# Tuning a nanobody against a Burkholderiaceae immunity protein

## The starting design

The starting design is a nanobody (VHH) that lays its CDR3 loop along a strand of its target, an Immunity protein 52 domain-containing protein from Burkholderiaceae. The target sequence may represent just one domain of that protein.

Target: MSPASRLGAWTTVAKVLSEAVKIWRPLLATVDTRTYDGVFPDRPGVGWMIYLPTILTEQHVPEARALVSVLDENNKQIGTIVVSVTDAPFSGTDPEHVRSANAIEVRLVDQDLLPRYIDL

Starting nanobody: QVQLQESGGGLVQAGGSLRLSCAASGRTFSNDIVGWFRKAPGKEREFVAAIDFSSGSTYYADSVKGRFAFSRDNAKNTVYLQMNSLKPEDTAVYYCVAIQRLPLNSGGILRIGYWGQGTQVTVSS

Predicted structure:
Amino acid sequence: MSPASRLGAWTTVAKVLSEAVKIWRPLLATVDTRTYDGVFPDRPGVGWMIYLPTILTEQHVPEARALVSVLDENNKQIGTIVVSVTDAPFSGTDPEHVRSANAIEVRLVDQDLLPRYIDL
Amino acid sequence: QVQLQESGGGLVQAGGSLRLSCAASGRTFSNDIVGWFRKAPGKEREFVAAIDFSSGSTYYADSVKGRFAFSRDNAKNTVYLQMNSLKPEDTAVYYCVAIQRLPLNSGGILRIGYWGQGTQVTVSS
């Protein structure tokens, strides 16, 4: 196993996010959104990953590097995790990572899928 | 800036105990959720335990339930994971993760943004 996996692959981080969502049932959840500037200051950024309580497909968010369904205890989908980077841990100082996260952010806003802080 | 520092790992014989610490600098754990995950060689990362600071509720993986227990010291901004009856299969690097709640107008936003460096636990037979 590579030493670069200290926090784990994106799949491990997505599992952490999924478990938190199942337990606390948030309206929205993110990973690694505080180390870079997003596009829209009035709403949460995407960061490495964002959970939304909506069923999302590649047609909704073609910029996503991965989409992970979050299921409840009855195997019903309660939302989707959208992942911005899958080939390395997210870094807010890597311009390719920030570009990917921001492209997803723009897409979600364009589709009216990313709520403003005031509406949450 | 927020940093998490794990400590308390080490080498212990099977059946022994260790207490892990996760201390935060740069902010307090007021509404945070703090979780522990572990990575053993050749195994997937797995959830170990979490504590919700707002409610005091604790959550444990089945593999550690009854053996591991949380405590906290709010004055020191630190959580502790007491690990008793340790087994060789508990050998791993243990990572602390902090999850923020963002109670802006509606509440219900979680942000996972703080990760520790890890502390090695080795349990010999």

All structures here are predicted, and all changes in binding are computed from them, not measured. Residues are numbered sequentially along each chain, without an antibody numbering scheme.

CDR3 pairs with the target through backbone hydrogen bonds: binder G108 with target L27, binder L110 with target L28 and T30, and binder I112 with target T30 and D32. The L110 side chain rests on the target's A20, P26 and A29, and that of I112 on its V16, L17 and V31. Nearby, binder L104, S106 and I109 meet the end of the target chain around Y117 and L120.

Binder I33, A50, D52 and Y59 gather around target W24, while framework residues F37, R45 and W115 cover a helical surface formed by target L7, T12, V13 and V16. Each mutant is made from, and compared with, the best design so far, called the incumbent.

## Y59I/Y114F

Y59I/Y114F ranks about level with the starting design, which remains the incumbent. In CDR2, isoleucine at 59 keeps the tyrosine's contact with target W24 but no longer reaches I23. In CDR3, Y114 only grazes target R34, and phenylalanine finds no lasting partner. Binder S106 also stops packing against target L120. Neither tyrosine hydroxyl appears essential.

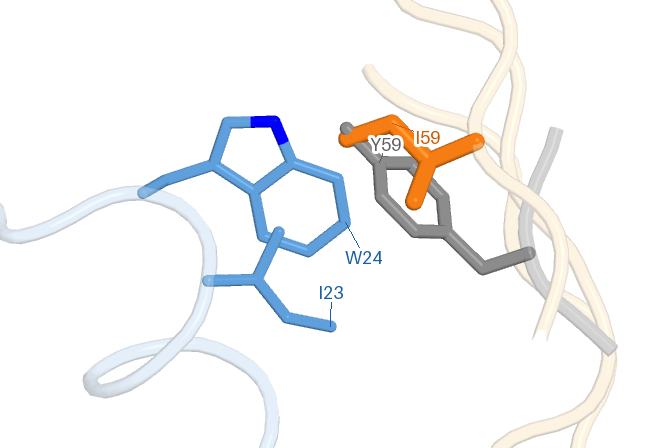
Y59I beside target I23 and W24, with the old side chain in gray, the new one in orange and target residues in blue. Throughout, dashed lines are the polar contacts of just the one model drawn; the discussion ignores those that don't recur across predictions.

## Y59W/N105Y

With Y59W/N105Y, computed binding goes down. Tryptophan covers target I23 and W24 just as tyrosine does, and CDR3 position 105 only brushes target L120 with either side chain. The larger rings thus gain no new partners, while binder S106 loses its packing on L120, a possible source of the decline.

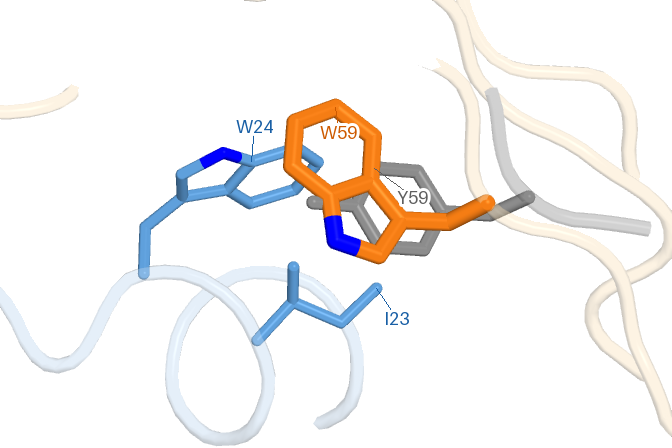
Y59W next to target I23 and W24.

## R101I/S106L

The CDR3 pair R101I/S106L scores below the incumbent. R101 has only a glancing contact with target W24, but S106 packs against target L120 and hydrogen-bonds to it through both backbone and side chain. Neither replacement holds a steady contact. Leucine has no hydroxyl to offer, and the lost bonds plausibly contribute.

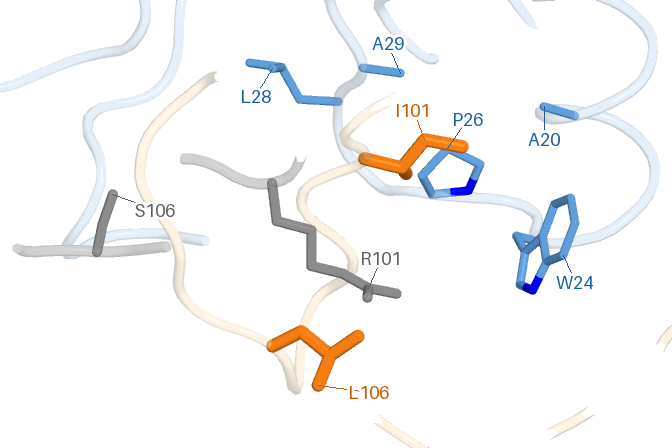
S106L and R101I near target W24, P26 and L28, with the old binder overlaid on the new pose.

## D52G/I112R/G113Q

D52G/I112R/G113Q is predicted to be severely damaging. In the incumbent, D52 hydrogen-bonds to target W24, I112 sits among target V16, L17 and V31, and the G113 backbone bonds to target R34. The mutant cannot be placed reliably, so its contacts are unknown. A charged arginine at a hydrophobic site is a likely problem, although the three effects cannot be separated.

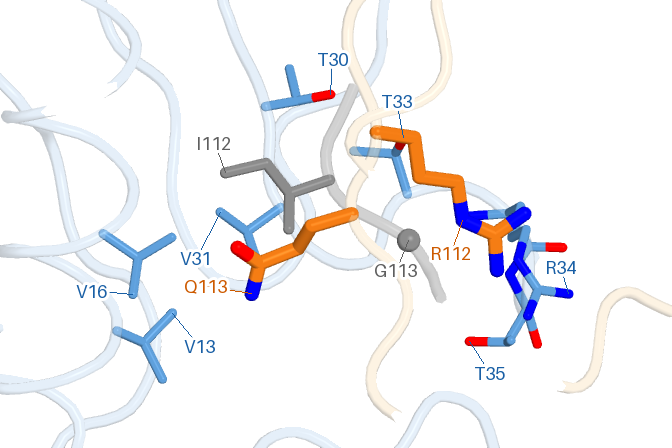
I112R and G113Q overlaid on the earlier pose, near target V16, V31 and R34.

## Y59I/G108F

Y59I/G108F ranks higher and becomes the incumbent. In CDR3, F108 preserves glycine's backbone bond to target L27 and adds a ring against target W24 and P26. I59 again touches W24 alone. Binder L104 gains packing on target L27 and L120, and binder N105 gains a backbone bond to L120, though S106 loses its packing there.

Aromatic rings sit well against tryptophan and proline. Since Y59I also appears in a neutral mutant, the new ring is the likelier source of the gain, but it is not tested alone.

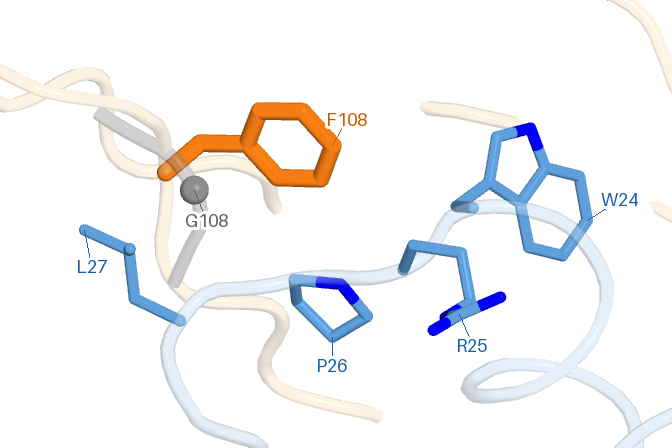
G108F with target W24, R25, P26 and L27.

## N105G/G113L

N105G/G113L is expected to enhance affinity, and both mutations are carried forward. G113 by now only skims target P3 and D32, whereas leucine packs against D32, and the neighboring binder Y114 settles on P3. Glycine at 105 gives up the backbone bond to target L120, and binder L104 leaves target L27. The added packing at the end of CDR3 may outweigh these losses.

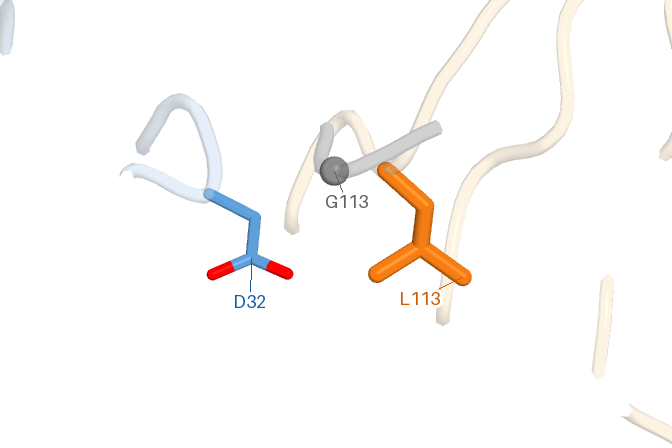
G113L beside target D32.

## S106R/L110A/L113H

Computed binding falls with S106R/L110A/L113H. Arginine loses the backbone bond that S106 makes to target L120. A110 keeps the strand pairing and touches target P26 and A29, but its methyl group does not reach A20 and W24 as leucine does. Binder I59, I112 and Y114 also shed contacts. H113 adds a hydrogen bond to target D32 and binder I109 picks up L120, apparently too little to compensate.

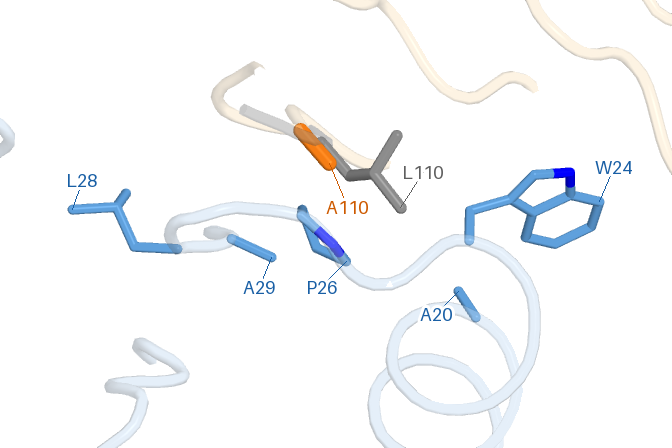
L110A among target A20, W24, P26, L28 and A29.

## G105Y/F108Y/R111M

G105Y/F108Y/R111M ranks far lower than the incumbent. The nanobody adopts a different pose, in which residue 108 leaves target W24, R25 and P26 for a patch including L28, T30 and P44. Residue 111, formerly resting on target D32, takes over the backbone bonds that binder I112 made with T30 and D32. Y105 reaches target Y117 and L120, where glycine hardly touched. The loop seems to have slipped out of register, so new contacts need not mean a better fit.

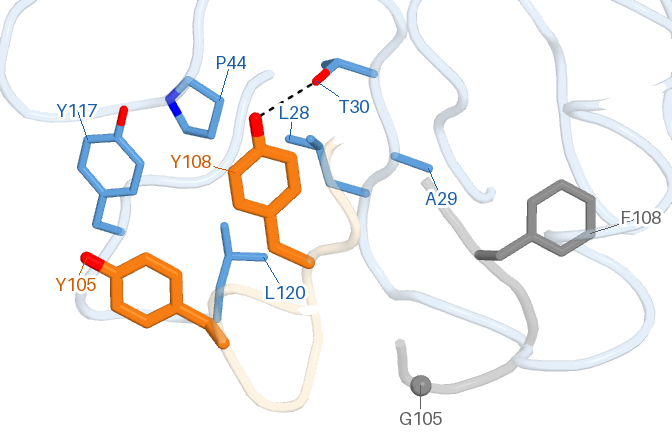
F108Y and G105Y near target L28, T30, P44, Y117 and L120, with the old binder overlaid on the new pose.

## F108I/I109V

F108I/I109V is expected to reduce affinity. I108 retains target W24, P26 and the backbone bond to L27, but loses R25. V109, one carbon shorter than isoleucine, keeps target L28 and falls short of Y117. Binder Y114 also comes away from target P3. Both replacements are hydrophobic, which suggests that reach and shape matter too.

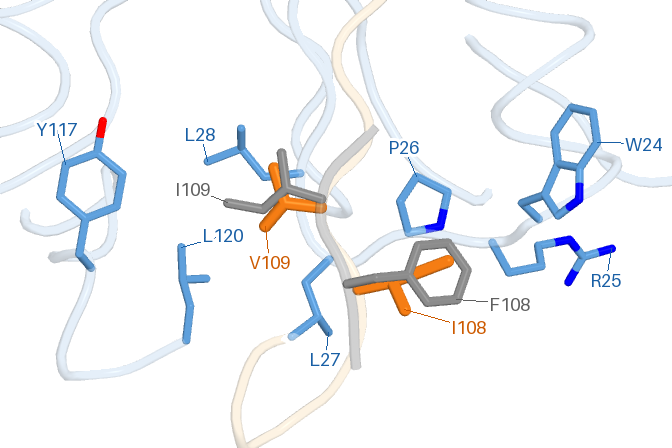
F108I and I109V with target W24, R25, P26, L28 and Y117.

## I33L/Y114P

I33L/Y114P scores far below the incumbent. In CDR1, leucine keeps target W24 and adds I23. Proline loses the tyrosine's contact with target P3, while binder I59 and I109 part from target W24 and Y117, respectively. Proline restricts the backbone and removes an amide hydrogen, so it may distort the base of CDR3, though a cost from I33L cannot be excluded.

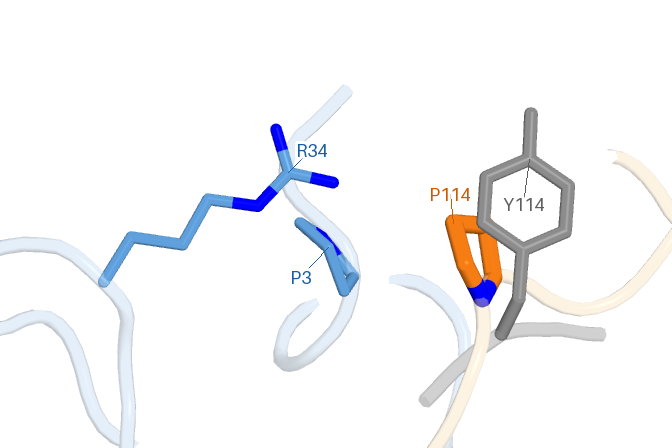
Y114P near target P3 and R34, with the old binder overlaid on the new pose.

## I99L/G105V/Y114T

Computed binding goes up with I99L/G105V/Y114T, making it the new incumbent. All three CDR3 side chains end up at the margins: L99 grazes target A20 and V105 grazes target L120, much like their predecessors, while T114 trades packing on target P3 for a faint touch on L7. These contacts do not explain the gain. A new one between framework E44 and the oppositely charged target K15 may contribute.

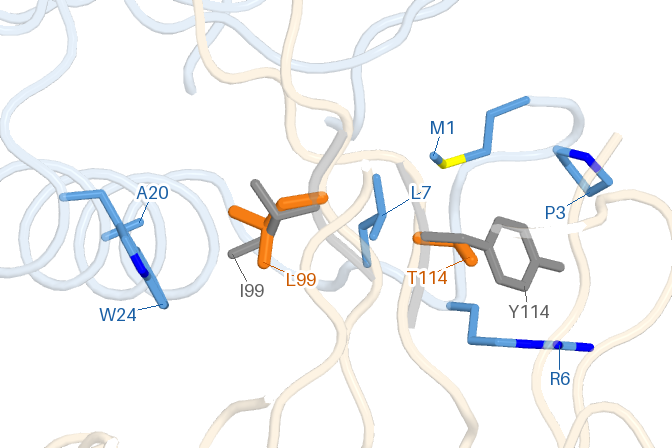
Y114T and I99L with target P3, L7, A20 and W24.

## F108L/T114Y

F108L/T114Y is predicted to be highly damaging. The pose changes: residue 108 abandons target W24, P26 and its bond to L27 for V31 and W48, and residue 114 moves from the vicinity of target L7 onto W24. Earlier incumbents accommodate tyrosine at 114, so suspicion falls more on the loss of the F108 ring.

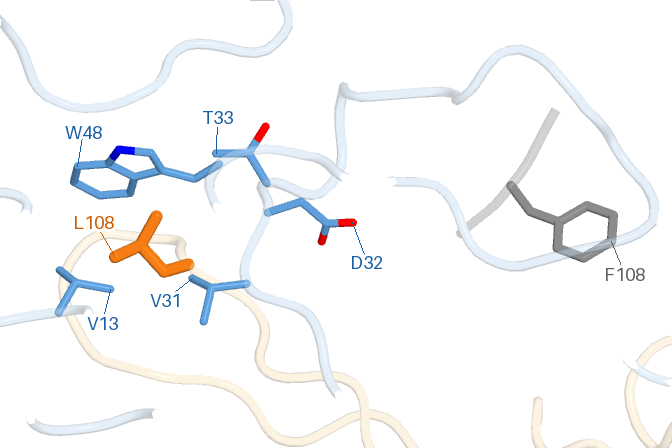
F108L near target V31 and W48, with the old binder overlaid on the new pose.

## A50Y/I112N

With A50Y/I112N, computed binding drops sharply. Polar N112 keeps neither isoleucine's hydrophobic contacts nor its backbone bonds to target T30 and D32. The nanobody sits differently, with CDR2 residue 50 moving from target W24 to E19 and I23 and bonding to the A20 backbone. Crowding by the tyrosine, loss of the hydrophobic anchor, or both could displace it.

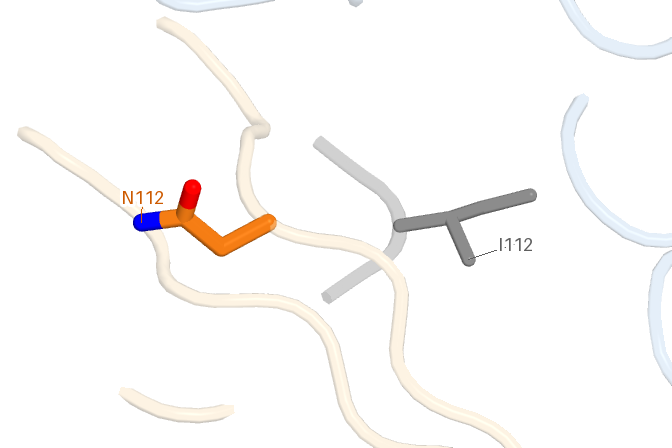
I112N with the old binder overlaid on the new pose and no target residue near enough to draw.

## L99P/L113F

L99P/L113F ranks much lower. In the incumbent, L99 lightly touches target A20 and L113 lies against target D32, but the mutant yields no dependable pose for comparison. Proline could disturb the start of CDR3, and phenylalanine could be too bulky beside the paired strand. Both ideas remain conjecture.

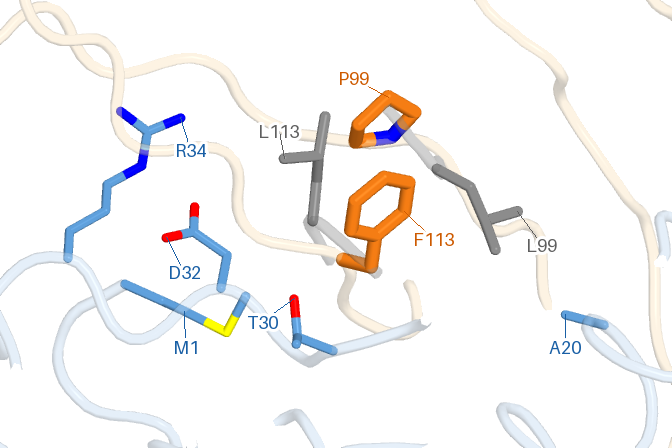
L113F and L99P overlaid on the earlier pose, near target A20, T30, D32 and R34.

## I109V/T114V

I109V/T114V is expected to reduce affinity greatly. Valine at 109 again holds target L28 but loses Y117. V114 packs on target P3, whereas threonine merely brushes L7, and binder Q1 and E44 lose target R34 and K15, respectively. Both mutants carrying I109V decline, hinting that the reach to Y117 matters, although that shared loss does not explain the larger drop here.

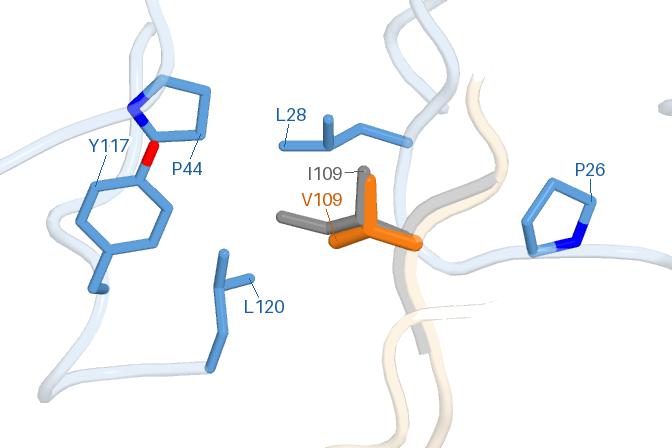
I109V among target P26, L28, P44, Y117 and L120.

## L110F/I112V

L110F/I112V scores far below the incumbent. Both positions keep their backbone bonds, but the pose shifts. The larger F110 adds target L17, V21 and A29 while losing W24, and the smaller V112 retains target V31 while losing V16 and L17. Binder E44, I109 and W115 lose contacts too. Strand pairing alone appears insufficient when side-chain bulk is redistributed.

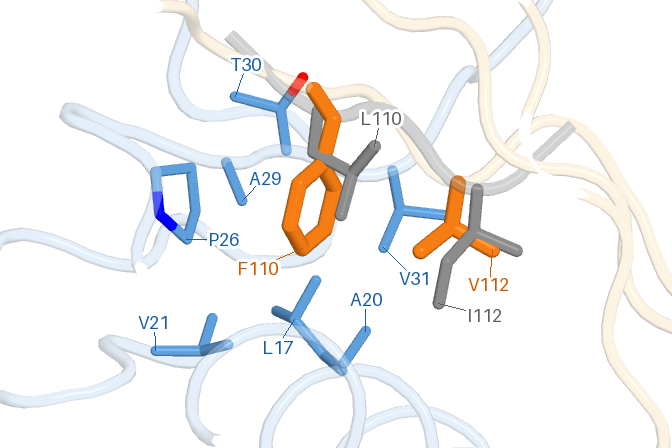
L110F and I112V with target L17, A20, V21, P26 and V31.

## S106T/G107M/L113I

For S106T/G107M/L113I, computed binding goes down steeply. Two residues that scarcely touched the target now engage it: T106 packs on target L27 and L120 and makes a backbone bond to L27, and M107 meets target L28, P44, Y117 and L120. However, the pose shifts, residue 113 leaves target D32, and binder Q1, F37 and E44 lose target R34, E19 and K15, respectively. These losses seem to outweigh the gains, which include further contacts at target T12 and W24.

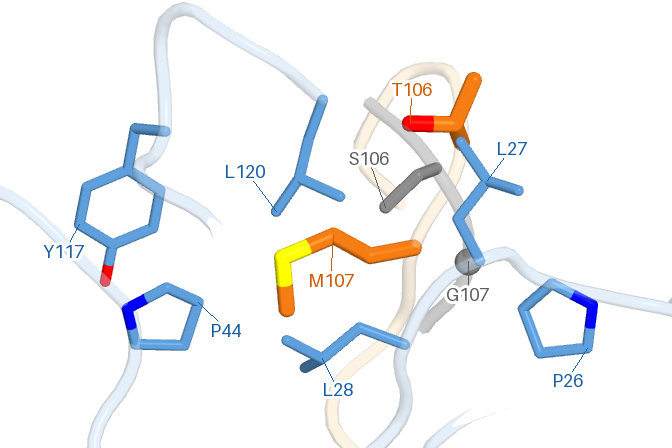
G107M and S106T near target L27, L28, P44, Y117 and L120, with the old binder overlaid on the new pose.

## The final design

The best design combines Y59I/G108F, N105G/G113L and I99L/G105V/Y114T, for a net change of Y59I/I99L/N105V/G108F/G113L/Y114T. It ranks far higher than the start, and its interface is predicted with confidence.

Final nanobody: QVQLQESGGGLVQAGGSLRLSCAASGRTFSNDIVGWFRKAPGKEREFVAAIDFSSGSTIYADSVKGRFAFSRDNAKNTVYLQMNSLKPEDTAVYYCVALQRLPLVSGFILRILTWGQGTQVTVSS

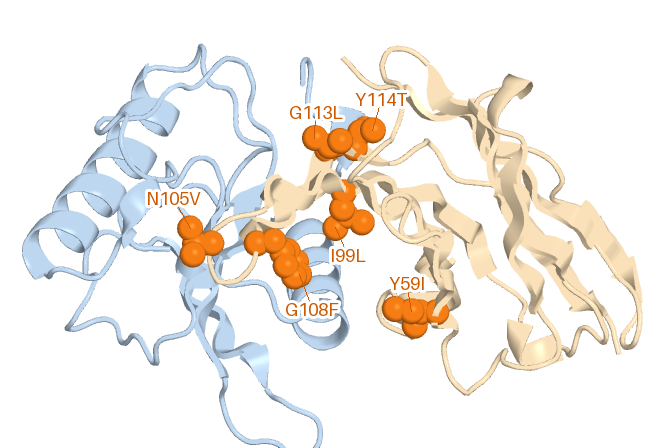
The final complex, with the target in pale blue, the binder in pale orange and side chains that differ from the start as orange spheres.

## What this target wants from a binder

The predictions favor a CDR3 whose backbone pairs in register with target L27, L28, T30 and D32, supported by well-fitted hydrophobic side chains. Because mutations come in groups, the preferences at single positions are inferences. They point to phenylalanine at binder 108 against target W24 and P26, isoleucine at 109 reaching target Y117, leucine at 110 over target A20 and W24, and isoleucine at 112 among target V16, L17 and V31. Binder L113 packs against target D32, which also forms a salt bridge with binder R111.

Around this core, the favored pose has binder I33, F47 and A50 enclosing target W24, binder F37 and W115 covering the helical surface, and binder E44 forming a salt bridge with target K15. Binder positions 59, 105 and 114 accept some variation.

The predictions disfavor mutants that put polar or charged residues at 112, resize 109, 110 or 112, replace F108, or introduce proline at either end of CDR3. Extra contacts do not pay off in these models when they come with a displaced pose.